# Mutating a minibinder against an SGNH/GDSL hydrolase

A methionine followed by two prolines marked the C-terminal tail of the target, an SGNH/GDSL hydrolase family protein from Alphaproteobacteria. A 63-residue minibinder with two helices was modelled against this tail and the surface beside it. All structures and binding outcomes were computed, not measured.

Target sequence: MARILVYGDSNSWGYEPVKGTRFPTGTRWPTVMHAQLGSDWELIEEAMNGRTTAFEDPIEPFRNGATYLPPCLLSQNPIDVVIIALGVNDLKRRFSLSAYDIASGAGRLAGLVRTYATDPSGLPPHVILVAPAPLSRLSHLSDMFAGGTETSLDLKEKFEDKARELNVSCIAMGDSISYSDLDGIHLDAEGHQIWGQRMAVFVRSVMTQKMPPAIG

Starting binder: MKMTRQEKIEAAFELIRELRREIYKIWNGADKDISNMTKEEKKKYSQLYKALDKAAKKLAKLM

Predicted starting complex, target first:
């Protein structure tokens, strides 16, 4: 049995756009992914609304992803795959971050995984960085995310650069789906289905990726 | 006794993990440079990669 940890924010938690209720098992994307991977995989859900990669939120407490990840990993070991699905909340105006800084925050989390997590063989888990999609229509979130749409357009490139630097896997959400135009930052039910299905396909390929070079 | 599908999948995961560990042992022992490997290390390393590819294909068919 392989164990997969989803470390994420409101999109991984299953926040229904605007309404704010939690999409149930079978709808939120980590459980869609798990259903397709099957019972040979164990899903560990560790998502929290408002979580950032590595940045302290002076308004909403306990949102710094780098603070909780080490104790989370220690309690959940052994782990075969860690999905880091964060960066949307880092786009909030109050953080004033570039796409480069947000990707650096995600890279810091990959480093923490390598430090505190191990698979059953004693190696670090496979790490997948999920680059957030570009923001869609923000509507009532326009003030909170002012300037965030422009910054979000660069996230794919900066996450891919960081993943290459660290030799970890990367997938860009925006290549598969967009956030709902209801609030611009959350997946709707259809988006969750599509994303969960895409992630199941990607995860299956990861187990032999990012190996040292073969000879010849 | 015949292994179940789930037992075969678990064995494939364990084999992949072990093969990965053995590959990294040689790689790290060579200071992450193939040119530092002995002739015997290169031979074993290549054999491990062939075994890894075979195990990954077997796992994919079972899943």
């Amino acid at each position: 049995m392989a164990r997969i940890l989803v470390y994420g924010d409101s999109n991984s938690w299953g926040y229904e756009p605007v309404k704010g209720t939690r999409f149930p098992t079978g709808t939120r994307w980590p459980t869609v992914m798990h259903a397709q991977l099957g019972s040979d995989w164990e899903l560990i859900e560790e998502a929290m609304n408002g979580r950032t990669t590595a940045f302290e939120d002076p308004i909403e407490p306990f949102r710094n992803g780098a603070t909780y990840l080490p104790p989370c990993l220690l309690s959940q070991n052994p782990i075969d795959v860690v999905i880091i699905a964060l960066g949307v909340n880092d786009l909030k105006r109050r953080f004033s971050l570039s796409a480069y800084d947000i990707a650096s925050g995600a890279g810091r989390l990959a480093g923490l995984v390598r430090t505190y997590a191990t698979d059953p063989s004693g190696l670090p888990p496979h790490v997948i960085l999920v680059a957030p999609a570009p923001l869609s229509r923000l509507s009532h979130l326009s003030d909170m995310f002012a300037g965030g749409t422009e910054t979000s357009l660069d996230l794919k490139e900066k996450f891919e650069d960081k993943a290459r630097e660290l030799n970890v896997s990367c997938i860009a959400m925006g290549d598969s789906i967009s956030y709902s135009d209801l609030d611009g930052i959350h997946l709707d039910a259809e988006g969750h289905q599509i994303w969960g299905q895409r992630m199941a396909v990607f995860v299956r390929s990861v187990m032999t990726q990012k190996m040292p070079p073969a000879i010849g | 006794m015949k292994m179940t599908r789930q037992e075969k999948i678990e064995a494939a995961f364990e084999l992949i993990r072990e093969l990965r560990r053995e590959i990294y042992k040689i790689w790290n022992g060579a200071d992450k440079d193939i040119s530092n490997m002995t002739k015997e290390e290169k031979k074993k390393y290549s054999q491990l990669y062939k075994a890894l590819d075979k195990a990954a294909k077997k796992l994919a068919k079972l899943m």

Each candidate was made from the template, meaning the best design up to that point, and compared with it. Mutations were carried forward only when a candidate became the template.

## Y24E/W27F/I34S/Y49S

With Y24E/W27F/I34S/Y49S, predicted affinity fell sharply. The binder's Tyr24, Trp27, Ile34 and Tyr49 had together covered the target's tail from Met211 to Ile215, and the candidate had no reliable pose. Smaller or more polar side chains probably suited this nonpolar stretch poorly, though no single mutation could be blamed.

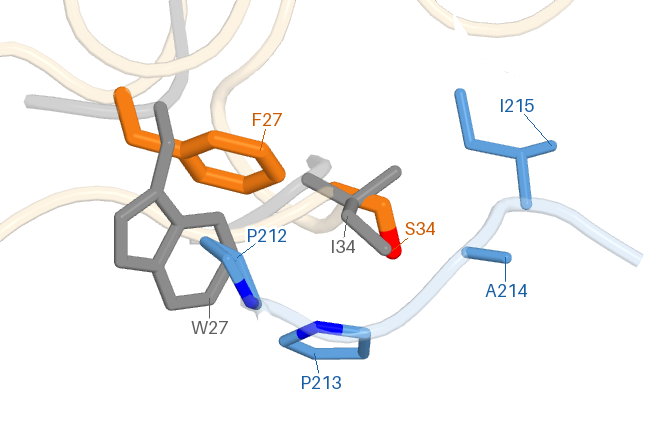
I34S and W27F are overlaid on the template's pose, with old side chains gray, new ones orange and target Pro212 to Ile215 blue. The close-ups each come from a single predicted structure, whose polar contacts are dashed; the text follows the consensus of the predictions, so the two can differ.

## R5F/F13V

R5F/F13V was expected to weaken the complex. In the binder's first helix, Arg5 had formed a salt bridge with target Asp40, while Phe13 lay against target Ala2, Trp41 and Met207. The new pose was uncertain, but losing either the charge or the ring at position 13 could have mattered.

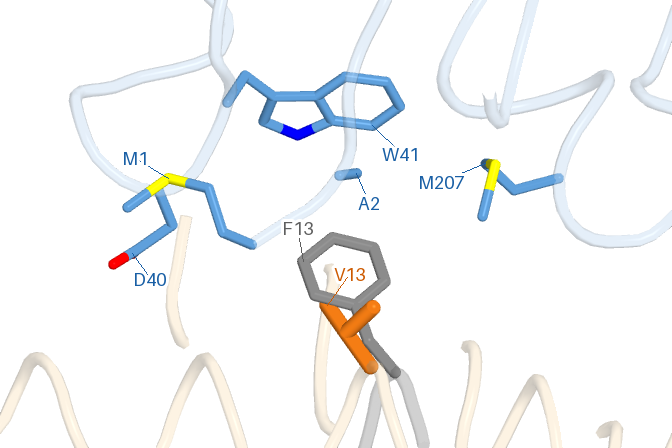
F13V is shown near target Ala2, Trp41 and Met207.

## Y24Q

What Y24Q did, basically, was greatly reduce predicted binding. Binder Tyr24 had rested on target Leu123, Met211 and Pro212, and with glutamine the binder could not be placed reliably. This lone mutation suggested that the hydrophobic patch needed a broad ring, which a flexible amide could not replace.

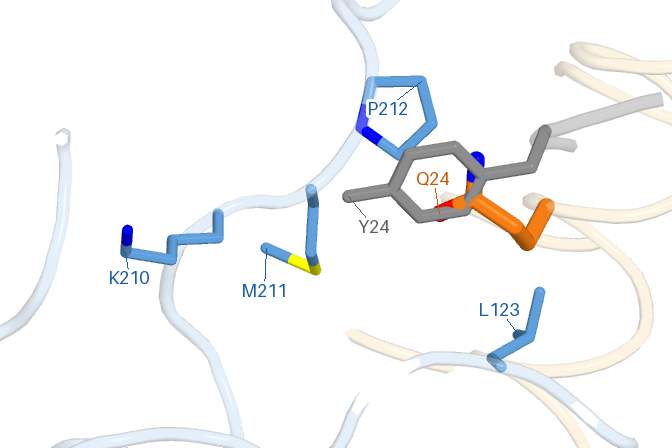
Y24Q is shown beside target Leu123, Met211 and Pro212.

## R17K/R20M/Y45L/M63L

Relative to the template, R17K/R20M/Y45L/M63L was predicted to be highly detrimental. Binder Arg17 and Arg20 had paired with target Asp80 and Asp119, respectively. Binder Tyr45 had hydrogen-bonded to the target's Pro213 backbone, and binder Met63 had touched target Trp41 and Arg204. Without a dependable pose, the costs of losing a charge and a hydroxyl could not be separated from the other changes.

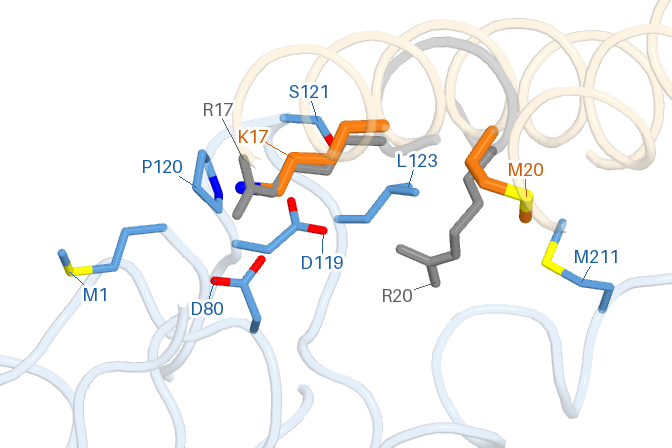
R20M and R17K are overlaid on the template's pose near target Asp80 and Asp119.

## F13I/L52S

The binder was changed by F13I/L52S, and modelled binding suffered. Phe13 lost its ring, while Leu52, which had reached from the second helix to target Thr208 and Met211, became small and polar. Reduced hydrophobic packing was a plausible cause, although the new arrangement was unresolved.

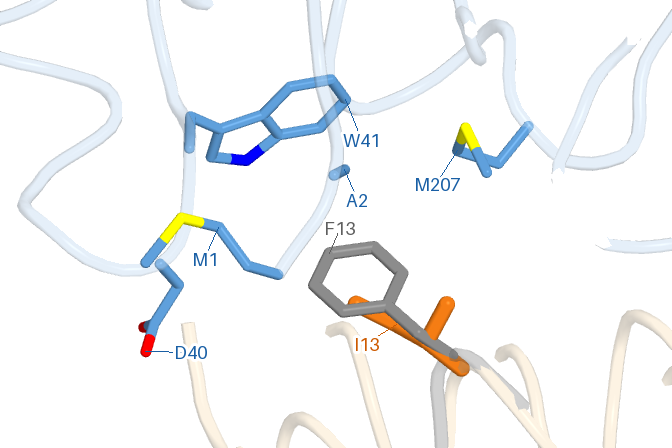
F13I is overlaid on the template's pose near target Ala2, Trp41 and Met207.

## R17W/R20Y/I23W/M63I

R17W/R20Y/I23W/M63I severely weakened predicted binding. Aromatics replaced two of the binder's salt-bridging arginines and its Ile23, which had sat against target Met211 and Pro212. No trustworthy pose emerged, so lost charge and crowding remained only possibilities.

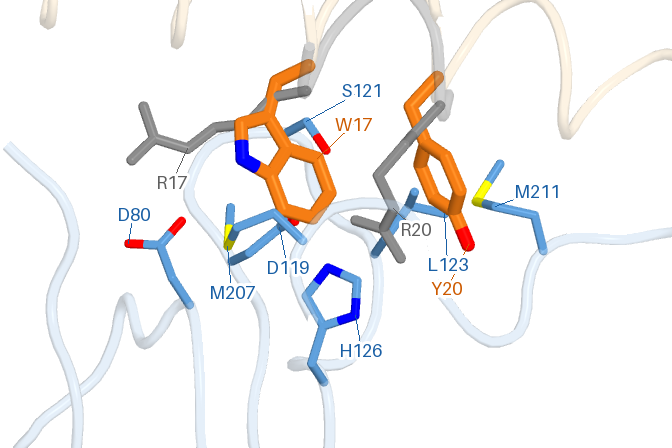
R20Y and R17W are overlaid on the template's pose near target Asp80, Asp119 and His126.

## Y24N/I34S

With Y24N/I34S, computed affinity dropped steeply. The binder lost the Tyr24 ring along with Ile34, a loop residue that had leaned on target Pro213 and Ile215, and its placement became uncertain. Given Y24Q, an amide at position 24 may have been enough to explain the drop.

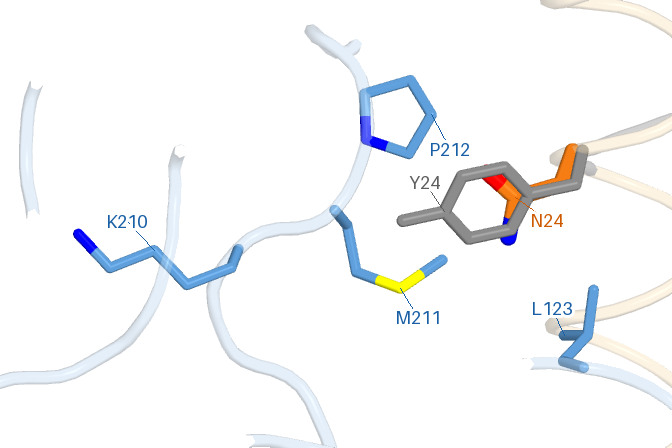
Y24N is overlaid on the template's pose beside target Leu123, Met211 and Pro212.

## Q6M/E10Y/R17W/Y45L

Q6M/E10Y/R17W/Y45L was expected to weaken the complex greatly. Binder Gln6 had only grazed target Asp40, but binder Glu10 and Arg17 had hydrogen-bonded to the target backbone at Met1, as Tyr45 had at Pro213. Disturbing several polar contacts at once may explain why no convincing pose appeared.

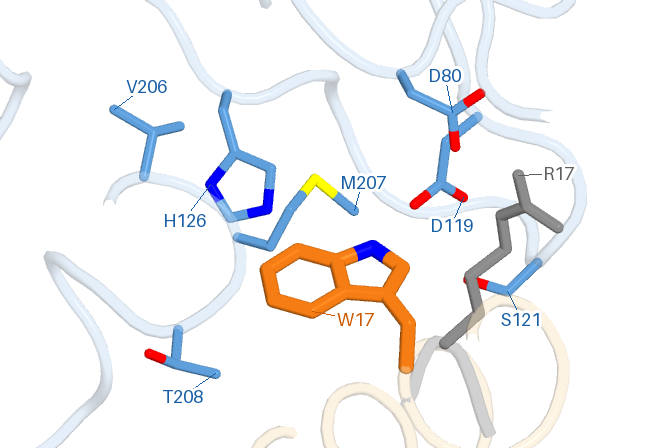
R17W is overlaid on the template's pose near target Asp80, Asp119 and Ser121.

## E10D/E14D

What E10D/E14D did was boost predicted binding, and this candidate became the template. Both mutations shortened an acidic side chain in the first helix. Binder Asp10 kept the hydrogen bond to the target's Met1 backbone, and position 14 had no stable contact before or after. The contacts did not explain the gain.

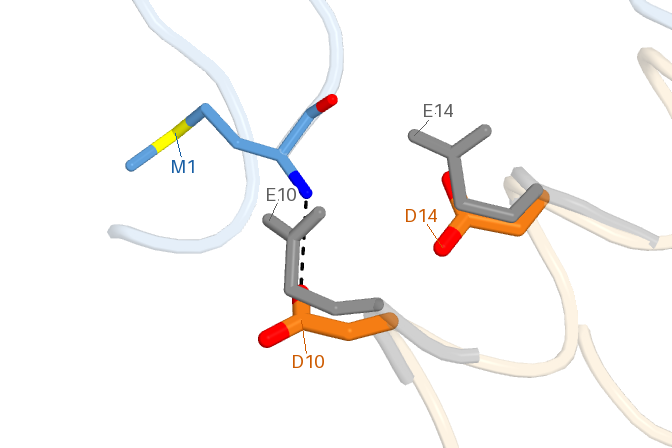
E10D and E14D are shown with target Met1.

## S46T/L52W

Relative to the new template, S46T/L52W was predicted to be detrimental. Binder Thr46 only brushed target Ile215, as serine had, and Trp52 kept leucine's contacts with target Thr208 and Met211. Elsewhere, binder Tyr49 gained packing against target Pro213, but binder Phe13 and Tyr24 lost target Met1 and Met211, respectively. The added bulk may have unsettled the fit.

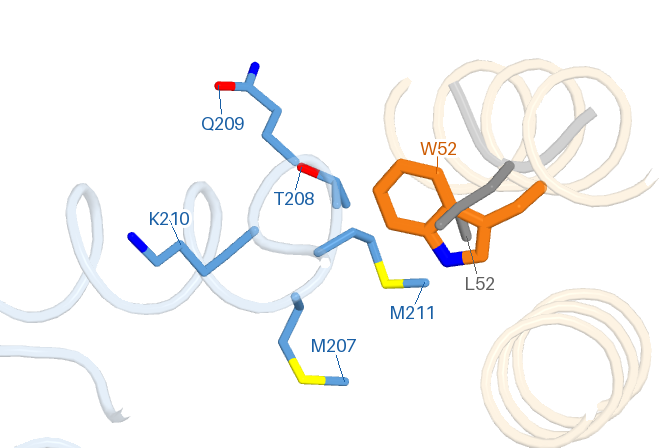
L52W is shown against target Met207 to Met211.

## R21Q/Y49I

The binder was changed by R21Q/Y49I, and a large predicted impairment followed. Binder Arg21 had touched target Ser121, while Tyr49 had lain against target Met211 and Ala214 and hydrogen-bonded to the Pro212 backbone. Isoleucine offered neither ring nor hydroxyl, a plausible cause, though the pose was unreliable and R21Q may have contributed.

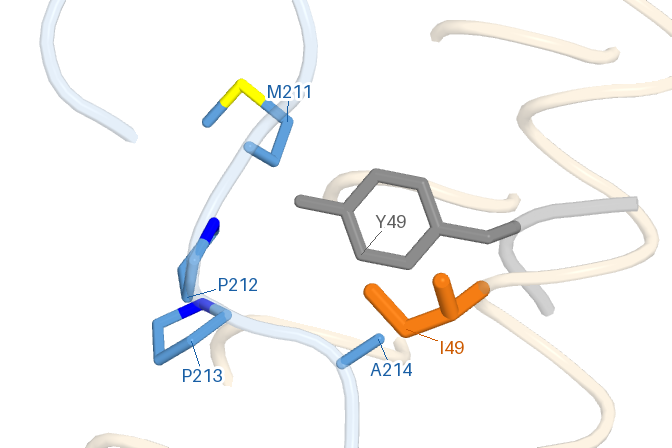
Y49I is shown beside target Met211 to Ala214.

## R20M/L52R

R20M/L52R greatly weakened modelled binding. Binder Arg20 had paired with target Asp119, hydrogen-bonded to His126 and lain along Leu123 and Met211. The candidate, which had no settled pose, removed that charge and put another where binder Leu52 had met target Met211. Either mismatch could have been costly.

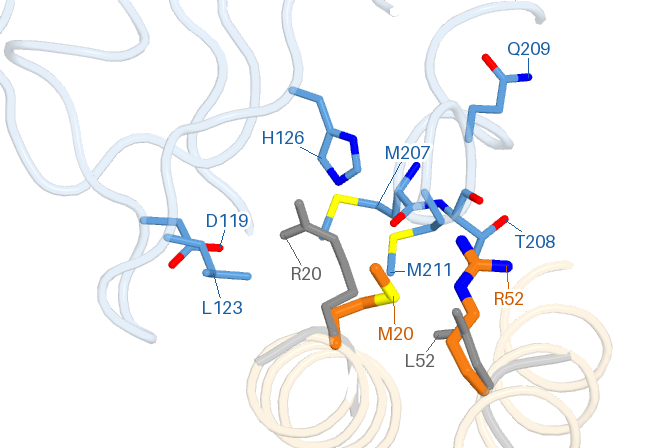
R20M and L52R are overlaid on the template's pose near target Asp119, Thr208 and Met211.

## R20V/R21H

With R20V/R21H, predicted affinity fell sharply. Valine lacked the reach and charge with which binder Arg20 had engaged target Asp119, and histidine replaced the arginine beside target Ser121. The new contacts could not be established. Every candidate lacking Arg20 fared much worse, although none changed it alone.

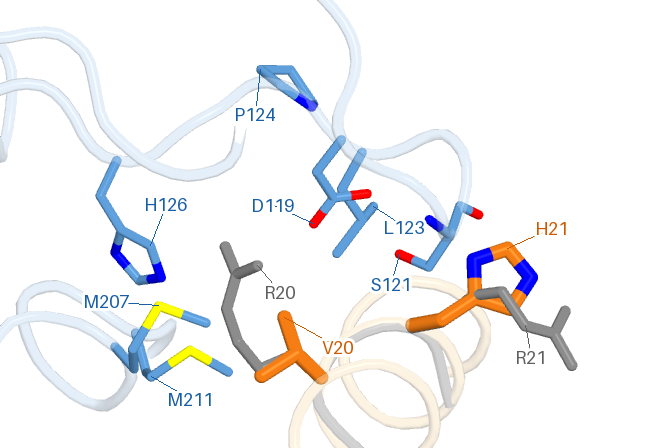
R20V and R21H are overlaid on the template's pose near target Asp119, Ser121 and His126.

## Y45W/S46V

Y45W/S46V was expected to weaken the complex. Binder Trp45 kept tyrosine's contacts with target Pro213 and Ile215 and added Pro212. Binder Val46 pressed on target Ile215, which serine had hardly reached, and Arg20 gained a hydrogen bond to the target's Pro124 backbone. These extra contacts left the decline unexplained.

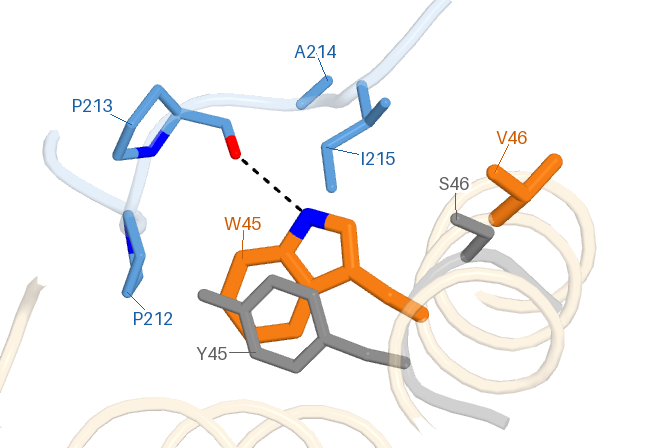
Y45W and S46V are shown along target Pro212 to Ile215.

## K32Q/L52W/D53E/A56V

In essence, K32Q/L52W/D53E/A56V boosted predicted binding, and all four mutations entered the template. Binder Val56 packed against target Thr208, which alanine had only skimmed, while Trp52 stayed on target Thr208 and Met211. Positions 32 and 53 made no lasting contact. Binder Tyr49 gained target Pro213, whereas binder Phe13 and Tyr24 lost target Trp41 and Met211, respectively.

Because L52W had also appeared in a poorer candidate, its companions apparently mattered. Valine's closer fit was one possible reason, but it was never isolated.

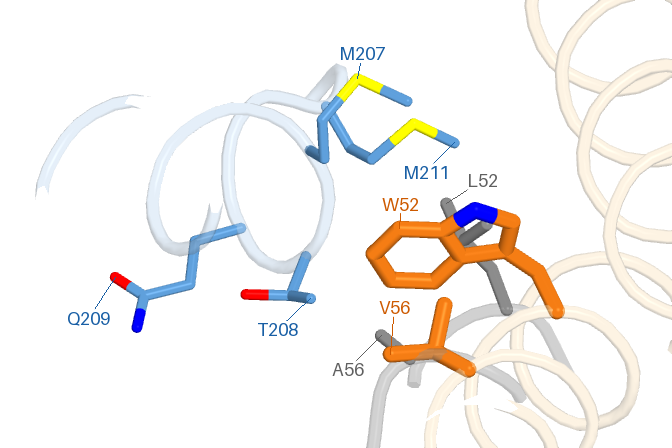
L52W and A56V are shown against target Thr208 and Met211.

## F13Y/K42Q/Y49K/M63E

Relative to that template, F13Y/K42Q/Y49K/M63E was predicted to be very harmful. Binder Phe13 had touched target Met1 and Ala2, while binder Lys42 and Met63 had touched target Ile215 and Asp40, respectively. The pose became uncertain. Replacing the Tyr49 ring on the nonpolar tail with lysine, or putting glutamate near an aspartate, could have contributed.

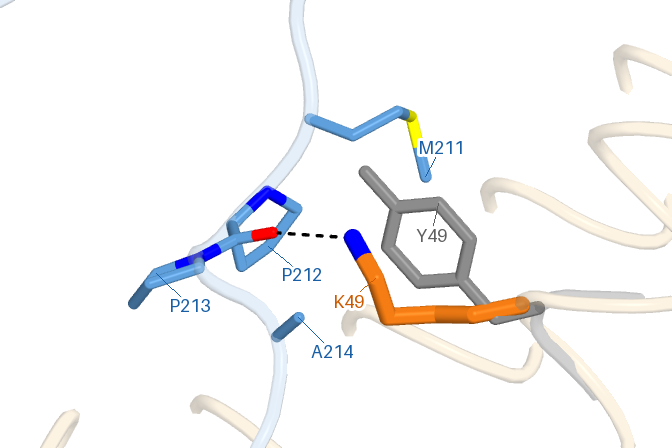
Y49K is shown beside target Met211 to Ala214.

## R17E

The binder was changed by R17E, and predicted binding improved, making this the template. Binder Arg17 had contacted target Met1, Asp80 and Pro120, whereas Glu17 formed a salt bridge with target Arg204 in a shifted pose. Binder Phe13 moved onto target Arg204, Ser205 and Thr208, while binder Arg5, Gln6 and Ile9 left target Asp40. The charge reversal apparently favored a different seat for the first helix, beside a positive partner.

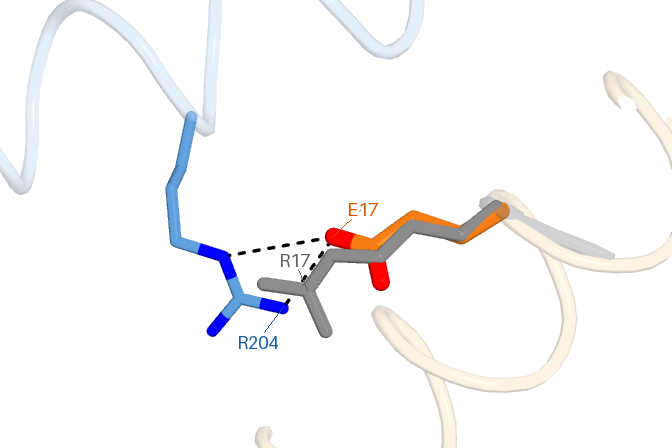
R17E is shown with target Arg204, with the old binder laid onto the new pose.

## The resulting design

The best design carried E10D/E14D/R17E/K32Q/L52W/D53E/A56V and was predicted to bind far better than the starting binder, with a confidently modelled interface.

Final binder: MKMTRQEKIDAAFDLIEELRREIYKIWNGADQDISNMTKEEKKKYSQLYKAWEKAVKKLAKLM

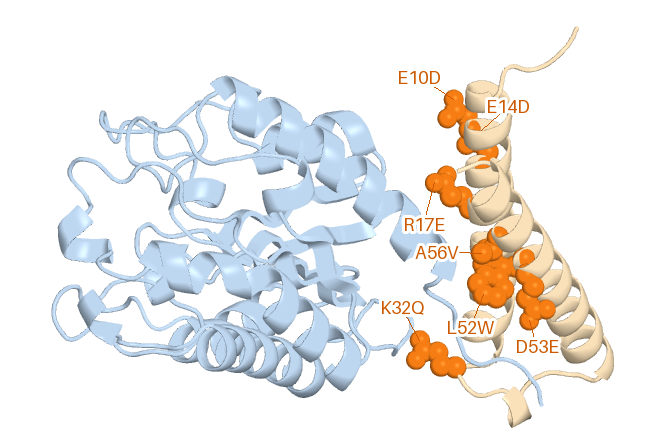
The final complex shows the target in pale blue, the binder in pale orange and the mutated side chains as orange spheres.

## What the target wanted from a binder

The predictions favored aromatic and nonpolar side chains around the target's tail, from Met211 to Ile215. The clearest case was binder Tyr24, which in the final model covered target Leu123, Met211 and Pro212. Binder Tyr45 and Tyr49 combined packing with hydrogen bonds to the tail's backbone, while Ile23, Trp27 and Ile34 completed the cover, though these were tested only in combinations.

On the first helix, the predictions favored phenylalanine at 13, glutamate at 17 facing target Arg204, and arginine at 20. In the final pose, that arginine hydrogen-bonded to the target backbone at Met207 and Lys210 instead of pairing with Asp119. Aspartates at binder positions 10 and 14 helped as a pair, for unclear reasons. On the second helix, Trp52 and Val56 were favored only as part of a group with Gln32 and Glu53.

The predictions disfavored polar replacements for binder Tyr24, and combinations that removed Arg20, replaced Phe13, Tyr45 or Tyr49, or put serine or arginine at 52. Extra bulk and extra contacts were not enough to improve predicted binding.